The starting design is a helical minibinder of 79 residues that rests two of its helices against an anti-sigma factor antagonist from Dactylosporangium. All structures here are modeled, and the effects on binding are estimates that no experiment has tested.

The target sequence: MRITVRQEAGHTVIAVAGEIDIATAPRLQDAAYQALLDGASSLVIDLAETGFVDSSGLRVMVNVLKRVAAAPAGSLHIVRPAPSVMKVFELTRLDATFSMIDSVSAFPPIQAEDRERRP

The starting binder: SEEELEEKILEERVDKLDKLPDELLAYADEVIRKKGKITKEELFKKIKEIYSKQGFNIENEEQLSYLKKEVMRRRRRRQ

A model of the two together, with the target as the first chain:
Amino acid sequence: MRITVRQEAGHTVIAVAGEIDIATAPRLQDAAYQALLDGASSLVIDLAETGFVDSSGLRVMVNVLKRVAAAPAGSLHIVRPAPSVMKVFELTRLDATFSMIDSVSAFPPIQAEDRERRP
Amino acid sequence: SEEELEEKILEERVDKLDKLPDELLAYADEVIRKKGKITKEELFKKIKEIYSKQGFNIENEEQLSYLKKEVMRRRRRRQ
């Protein structure tokens, strides 16, 4: 498993290449939590090159979602993995829980001075 | 509140996600101990039984193959 973290159009993007399982899922959680500690408000977990996700990977993504939801302006989006990997999200109904997008480039950019404060 | 109920439902679903592969692994270990191996058909039948009983909808062989892969990876890593 390879994890890369980058900034794209105001989003913090955590891209995962390879497989997420019980041995590797903690590294994804650590990367996501560190990004939130570093001040990320729009977090994207990019699974486009992820070939496998097990229940431990799904738990990590739920844990991250809960952490993001505790922040006033926090958001989490998932770049959709291959259809074969999507099957485990569908099996568990987590495809309805997560905000799925086709790519980061299809997701609107966030500009700090253009981002409105919530009432 | 509705939000607290939704979070509790999500937590229960995730807890099942962690426990069901271990139950399946225990079954696979027993079959392998008795017969020397487990067939794809035996494992798929048990996956359908265990996951459907807990409310997870198994609709196709891709989902079954996916869950089988998780069990075999857990077995390998435990050893």

The binder's second helix lies along target residues S55, R59, V62 and K66. Its fourth helix runs from the target's K87, V88 and L91, past F52 and D54, to the acidic E19 and D21. Each trial changes the best design so far, called the parent, and is judged against it.

What happens with I9S and Y51M together? Neither I9, in a binder loop, nor Y51, in the third helix, keeps in contact with the target. The pair is predicted to improve binding and is carried forward. M51 only grazes the target's L91, but elsewhere the binder's R13 gains a hydrogen bond to the backbone of target T92, while its Y66 loses one to V53. The binder may be settling differently, though neither change can be credited alone.

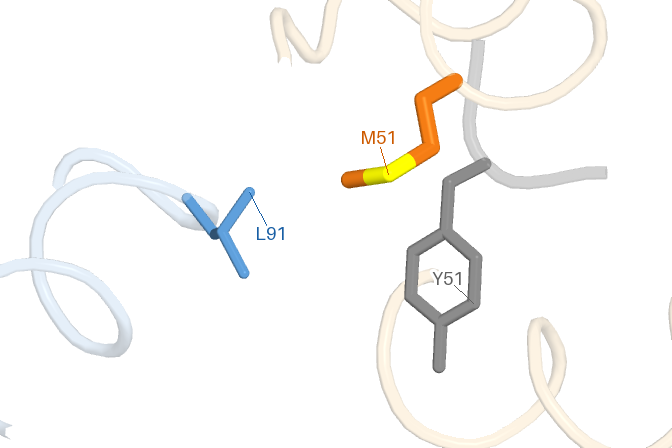
Y51M beside target L91, with the old side chain in gray, the new one in orange and the target residue in blue. Each close-up shows one of several predicted models, with close polar atoms joined by dashes; a bond that most other predictions lack is treated as absent in the text.

How do V14I and E62K fare? V14, in the second helix, sits against the target's S55, L58 and R59, and E62, in the fourth, against its S84 and K87. Together they are predicted to impair binding. I14 additionally reaches target V62 and L94, but the binder's L10 leaves V62, and K62 finds no lasting partner. The larger isoleucine may displace its neighbor, or the lysine may be repelled by K87.

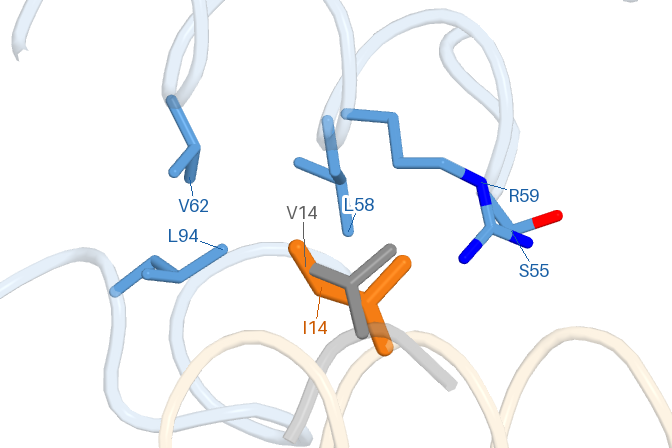
V14I among target residues S55, L58, R59, V62 and L94.

What does E70I do? E70, in the fourth helix, lies against the target's D54, which is also negatively charged. This change is predicted to improve binding greatly, and it joins the parent. I70 touches both D54 and F52 on the target, and the binder's Y66 recovers its hydrogen bond to the V53 backbone. The likely gain comes from removing a repulsion while placing a hydrophobic side chain beside an aromatic ring.

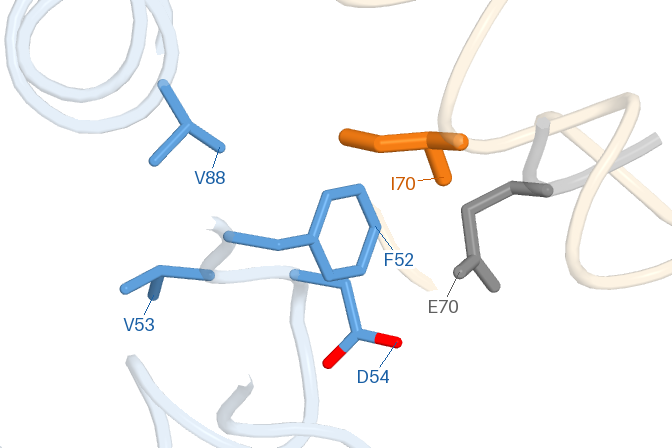
E70I with target residues F52, V53, D54 and V88.

What about R13Y? In the parent, this second-helix arginine hydrogen bonds to the backbone of target T92. Tyrosine is predicted to impair binding severely. It leans on the target's T92 and R93 and hydrogen bonds to R93, but the bond to T92 is gone. The new contacts apparently cannot replace what the long, flexible arginine offers that backbone.

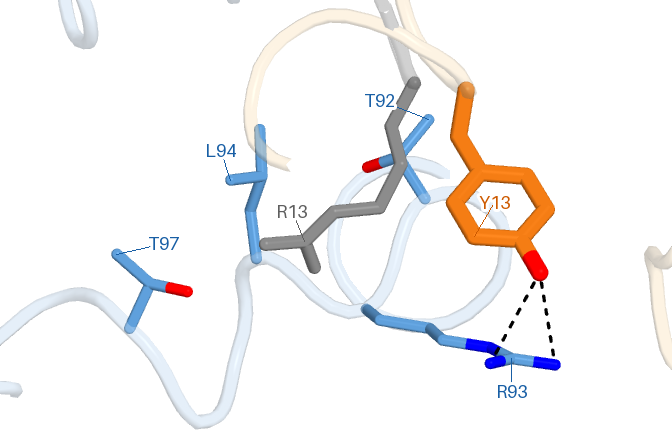
R13Y near target residues T92, R93, L94 and T97.

How does the design respond to E7N with I70V? E7, in the first helix, touches target K66, and I70 meets target F52 and D54. The combination is predicted to impair binding sharply. N7 has no lasting contact, and V70 keeps F52 but no longer reaches D54. Valine, one carbon smaller, may underfill the site, although losing the K66 contact could matter too.

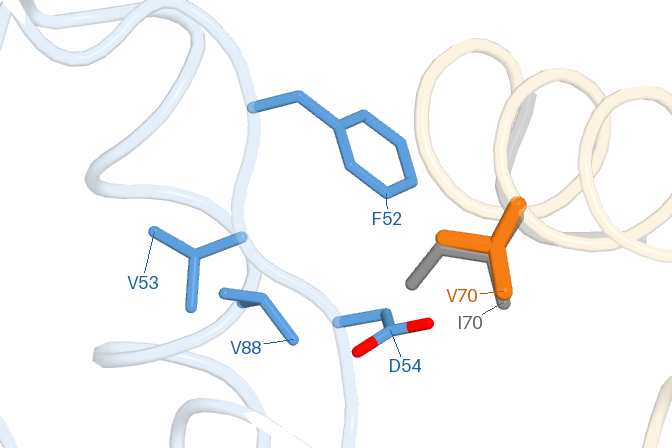
I70V with target residues F52, V53, D54 and V88.

What comes of D15E and K68R? D15, in the second helix, forms a salt bridge with target R59, while K68, in the fourth, has no regular partner on the target. Predicted binding is about the same, so the parent stays. E15 keeps the bridge and R68 remains unengaged, as might be expected of swaps that preserve charge.

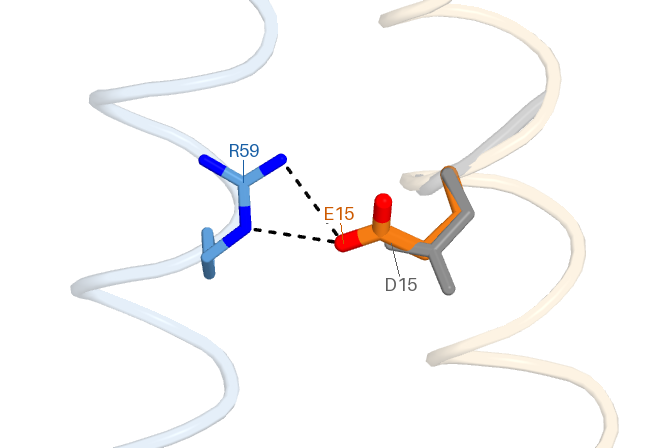
D15E beside target R59.

And D15E by itself? Again the aspartate being replaced pairs with target R59. The change makes no clear difference to predicted binding. Glutamate forms the same bridge, suggesting that the flexible arginine can accommodate either length of acid.

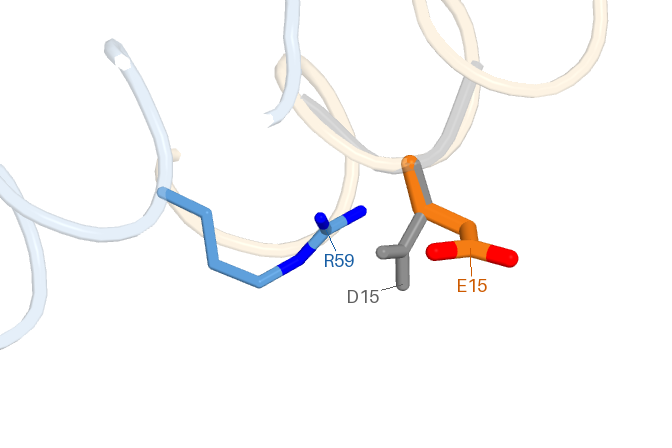
D15E and the target's R59.

What is the effect of E2N? E2, at the start of the first helix, has no consistent target contact in this parent. Binding is predicted to stay essentially level. N2 has none either, which probably explains the indifference.

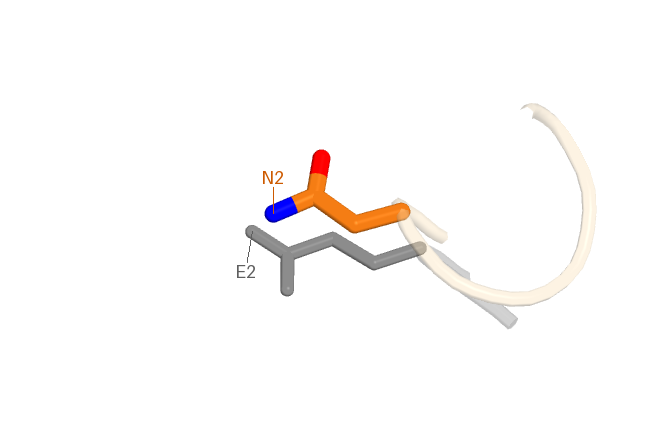
E2N, with no target residue close enough to draw.

What if E2N is joined by A26E? Like E2, the second helix's A26 makes no lasting contact with the target. Predicted binding hardly moves, and neither change is kept. Both new side chains also stay out of the interface, and the added charge seems to be tolerated.

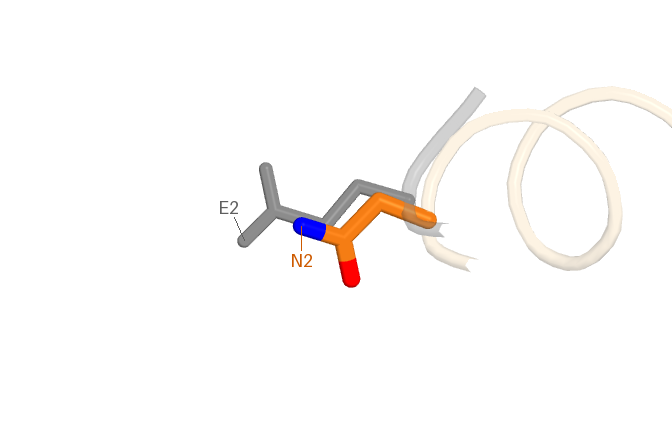
The E2N site, with no target residue near enough to show.

How does E62W play out? The parent's E62 rests against target K87. Tryptophan here is predicted to impair binding substantially. It touches K87 and also target V88, but the binder's Y66 loses its contacts with S84 and V85 and picks up L91. A plausible reading is that the bulky ring pushes the tyrosine, one helical turn away, out of its seat.

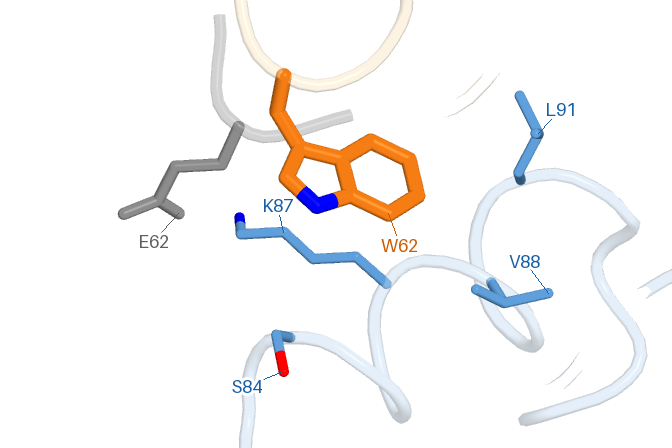
E62W facing target residues S84, K87, V88 and L91.

What do V14W and R73N bring? V14 meets the target's S55, L58 and R59. R73, in the fourth helix, lies against target F52 and forms salt bridges with E19 and D21. These changes are predicted to impair binding heavily. W14 touches R59 and V62 but leaves S55 and L58, while N73 keeps F52 and hydrogen bonds to D21 without either salt bridge. Excess bulk, lost charge pairing or both could be responsible.

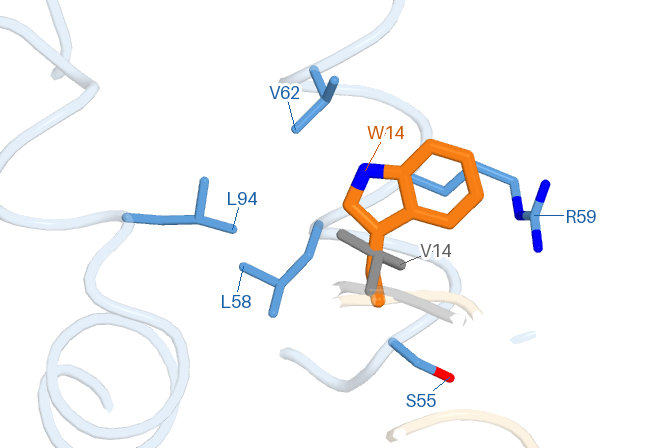
V14W among target residues S55, L58, R59, V62 and L94.

What follows from R13L with Q63D? R13 bonds to the target's T92 backbone, and Q63, in the fourth helix, contacts its K87 and L91. The pair is predicted to impair binding by a wide margin. D63 gains a salt bridge with K87, and L13 touches target T92 and R93, but a leucine side chain cannot hydrogen bond. That loss echoes R13Y and is a likely contributor, though Q63D may share the blame.

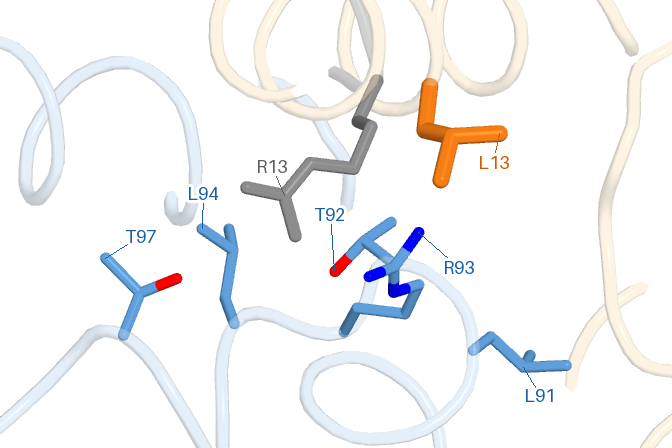
R13L near target residues L91, T92, R93, L94 and T97.

How does Y66H compare with the parent? Y66, in the fourth helix, nestles among the target's F52, S84, V85, K87 and V88 and hydrogen bonds to the V53 backbone. Histidine is predicted to impair binding greatly. It bonds to the backbones of both V53 and S84 and still touches F52 and V88, but gives up V85 and K87. Filling this site seems to matter more than adding a polar interaction.

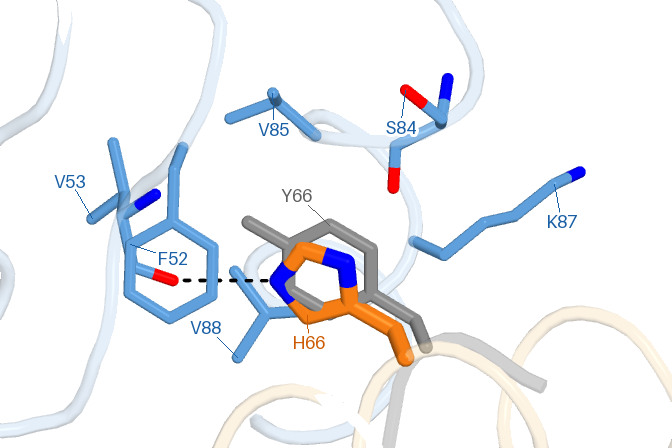
Y66H surrounded by target residues F52, V53, S84, V85, K87 and V88.

And Y66P, which replaces the same ring and its bond to target V53? It is predicted to impair binding. P66 contacts the target's K87, V88 and L91, losing F52, S84, V85 and the hydrogen bond, and the binder's Q63 comes away from the target. Proline probably leaves the site underfilled and may strain the helix. The contacts do not explain why it costs less than histidine.

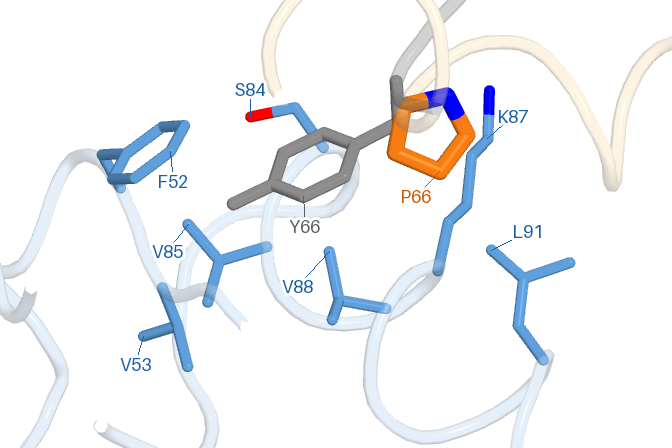
Y66P with target residues including F52, V53, K87, V88 and L91.

What happens when K8M accompanies D15E? K8, in the loop after the first helix, has no sustained target contact, and D15 pairs with target R59. The two are predicted to improve binding, and both enter the parent. Neither M8 nor E15 holds a target contact, but the binder's E2 and E59 gain salt bridges with target R93. Since D15E alone is neutral, K8M appears to make the difference, at least alongside E15, perhaps by repositioning the first helix.

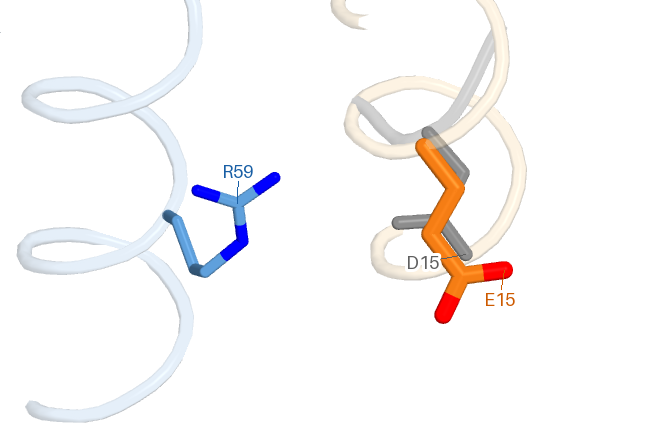
D15E shown with target R59.

Where does R74K lead? R74, in the fourth helix, only brushes target S55. Binding is predicted to be much as before, and the parent stands. Lysine keeps the charge but has no lasting contact, so that light touch probably contributes little.

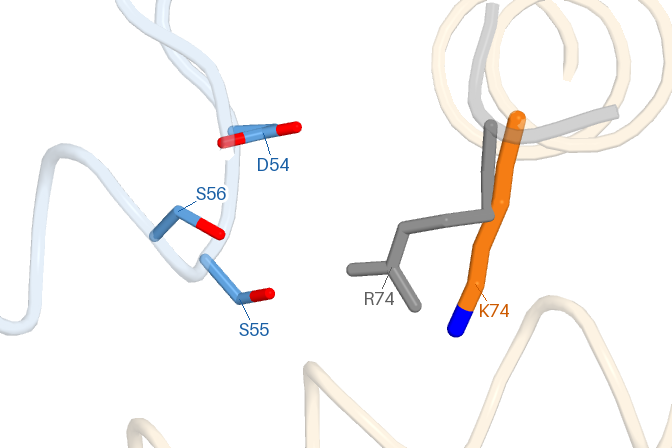
R74K near target residues D54, S55 and S56.

What does V14D do? The valine is tucked against the target's S55, L58 and R59. Aspartate is predicted to impair binding severely. The modeled complex has no reliable arrangement, so new contacts cannot be read from it. Burying a charge beside the hydrophobic L58 would probably be costly, even with R59 nearby.

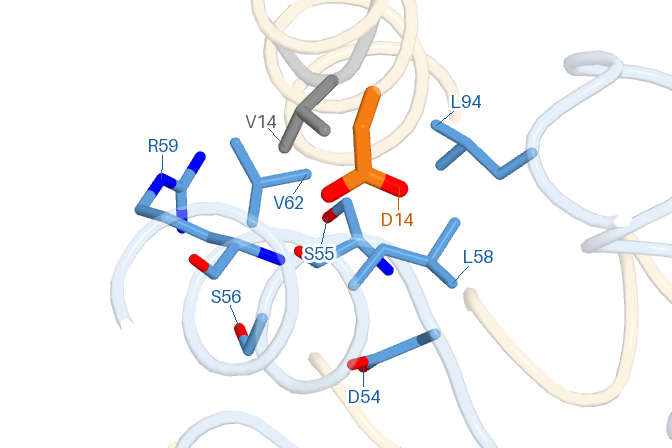
The V14D variant laid onto the parent's pose, with target residues including S55, L58, R59 and V62.

How do L25A and I47Q turn out? L25, in the second helix, and I47, in the third, have no regular contact with the target. Changing both is predicted to impair binding strongly. The replacements also stay off the target, yet the interface shifts: the binder's N57 gains contact with target L91, while its E2 loses the R93 salt bridge and its E11 no longer rests on K66. The original hydrophobic residues may support the binder's own fold, though the contacts alone cannot establish that.

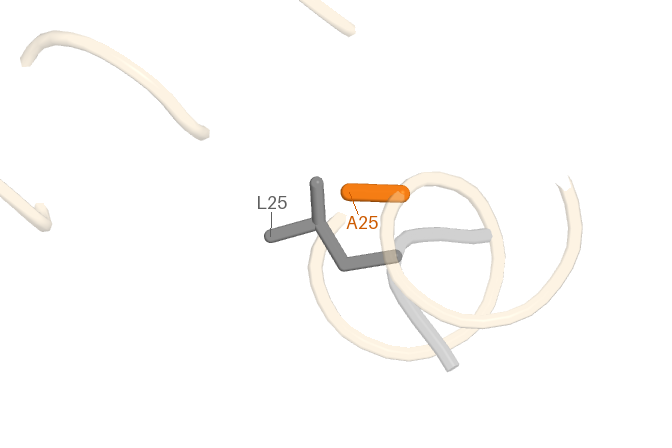
L25A, with the parent laid onto the new pose and no target residue close enough to draw.

The best design overall carries K8M, I9S, D15E, Y51M and E70I. Together they are predicted to improve binding greatly over the start, and the interface is modeled with confidence.

Its sequence: SEEELEEMSLEERVEKLDKLPDELLAYADEVIRKKGKITKEELFKKIKEIMSKQGFNIENEEQLSYLKKIVMRRRRRRQ

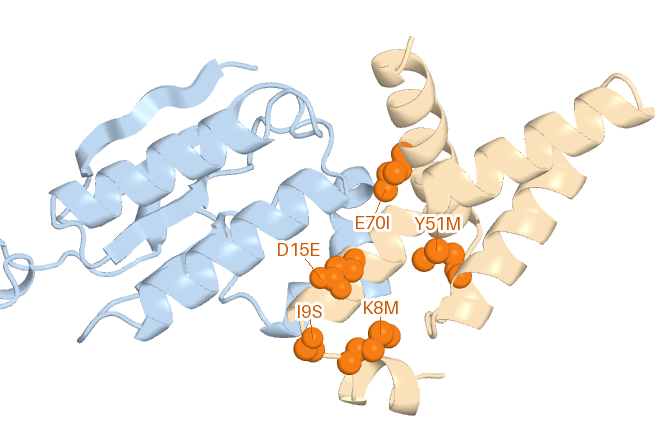
The final complex, with the target in pale blue, the binder in pale orange and side chains that differ from the start as orange spheres.

Against this target, the predictions favor a fourth helix that covers the surface around F52. That means a tyrosine at binder position 66 to fill the site by target V85 and V88 and bond to the V53 backbone, and a hydrophobic isoleucine at 70 beside target D54. An arginine at 73 suits the target's E19 and D21, although it was never changed alone. On the second helix, they favor an arginine at 13 to reach the target's T92 backbone and a compact, nonpolar valine at 14 against its L58. Around these, the best model pairs binder acids with the target's R59, K66 and R93.

The predictions argue against an acid at binder position 14 or 70, a bulky ring at 13 or 62, and a smaller residue at 66. They also suggest care with hydrophobic residues such as the binder's L25 and I47, since changes away from the interface can move predicted binding in either direction.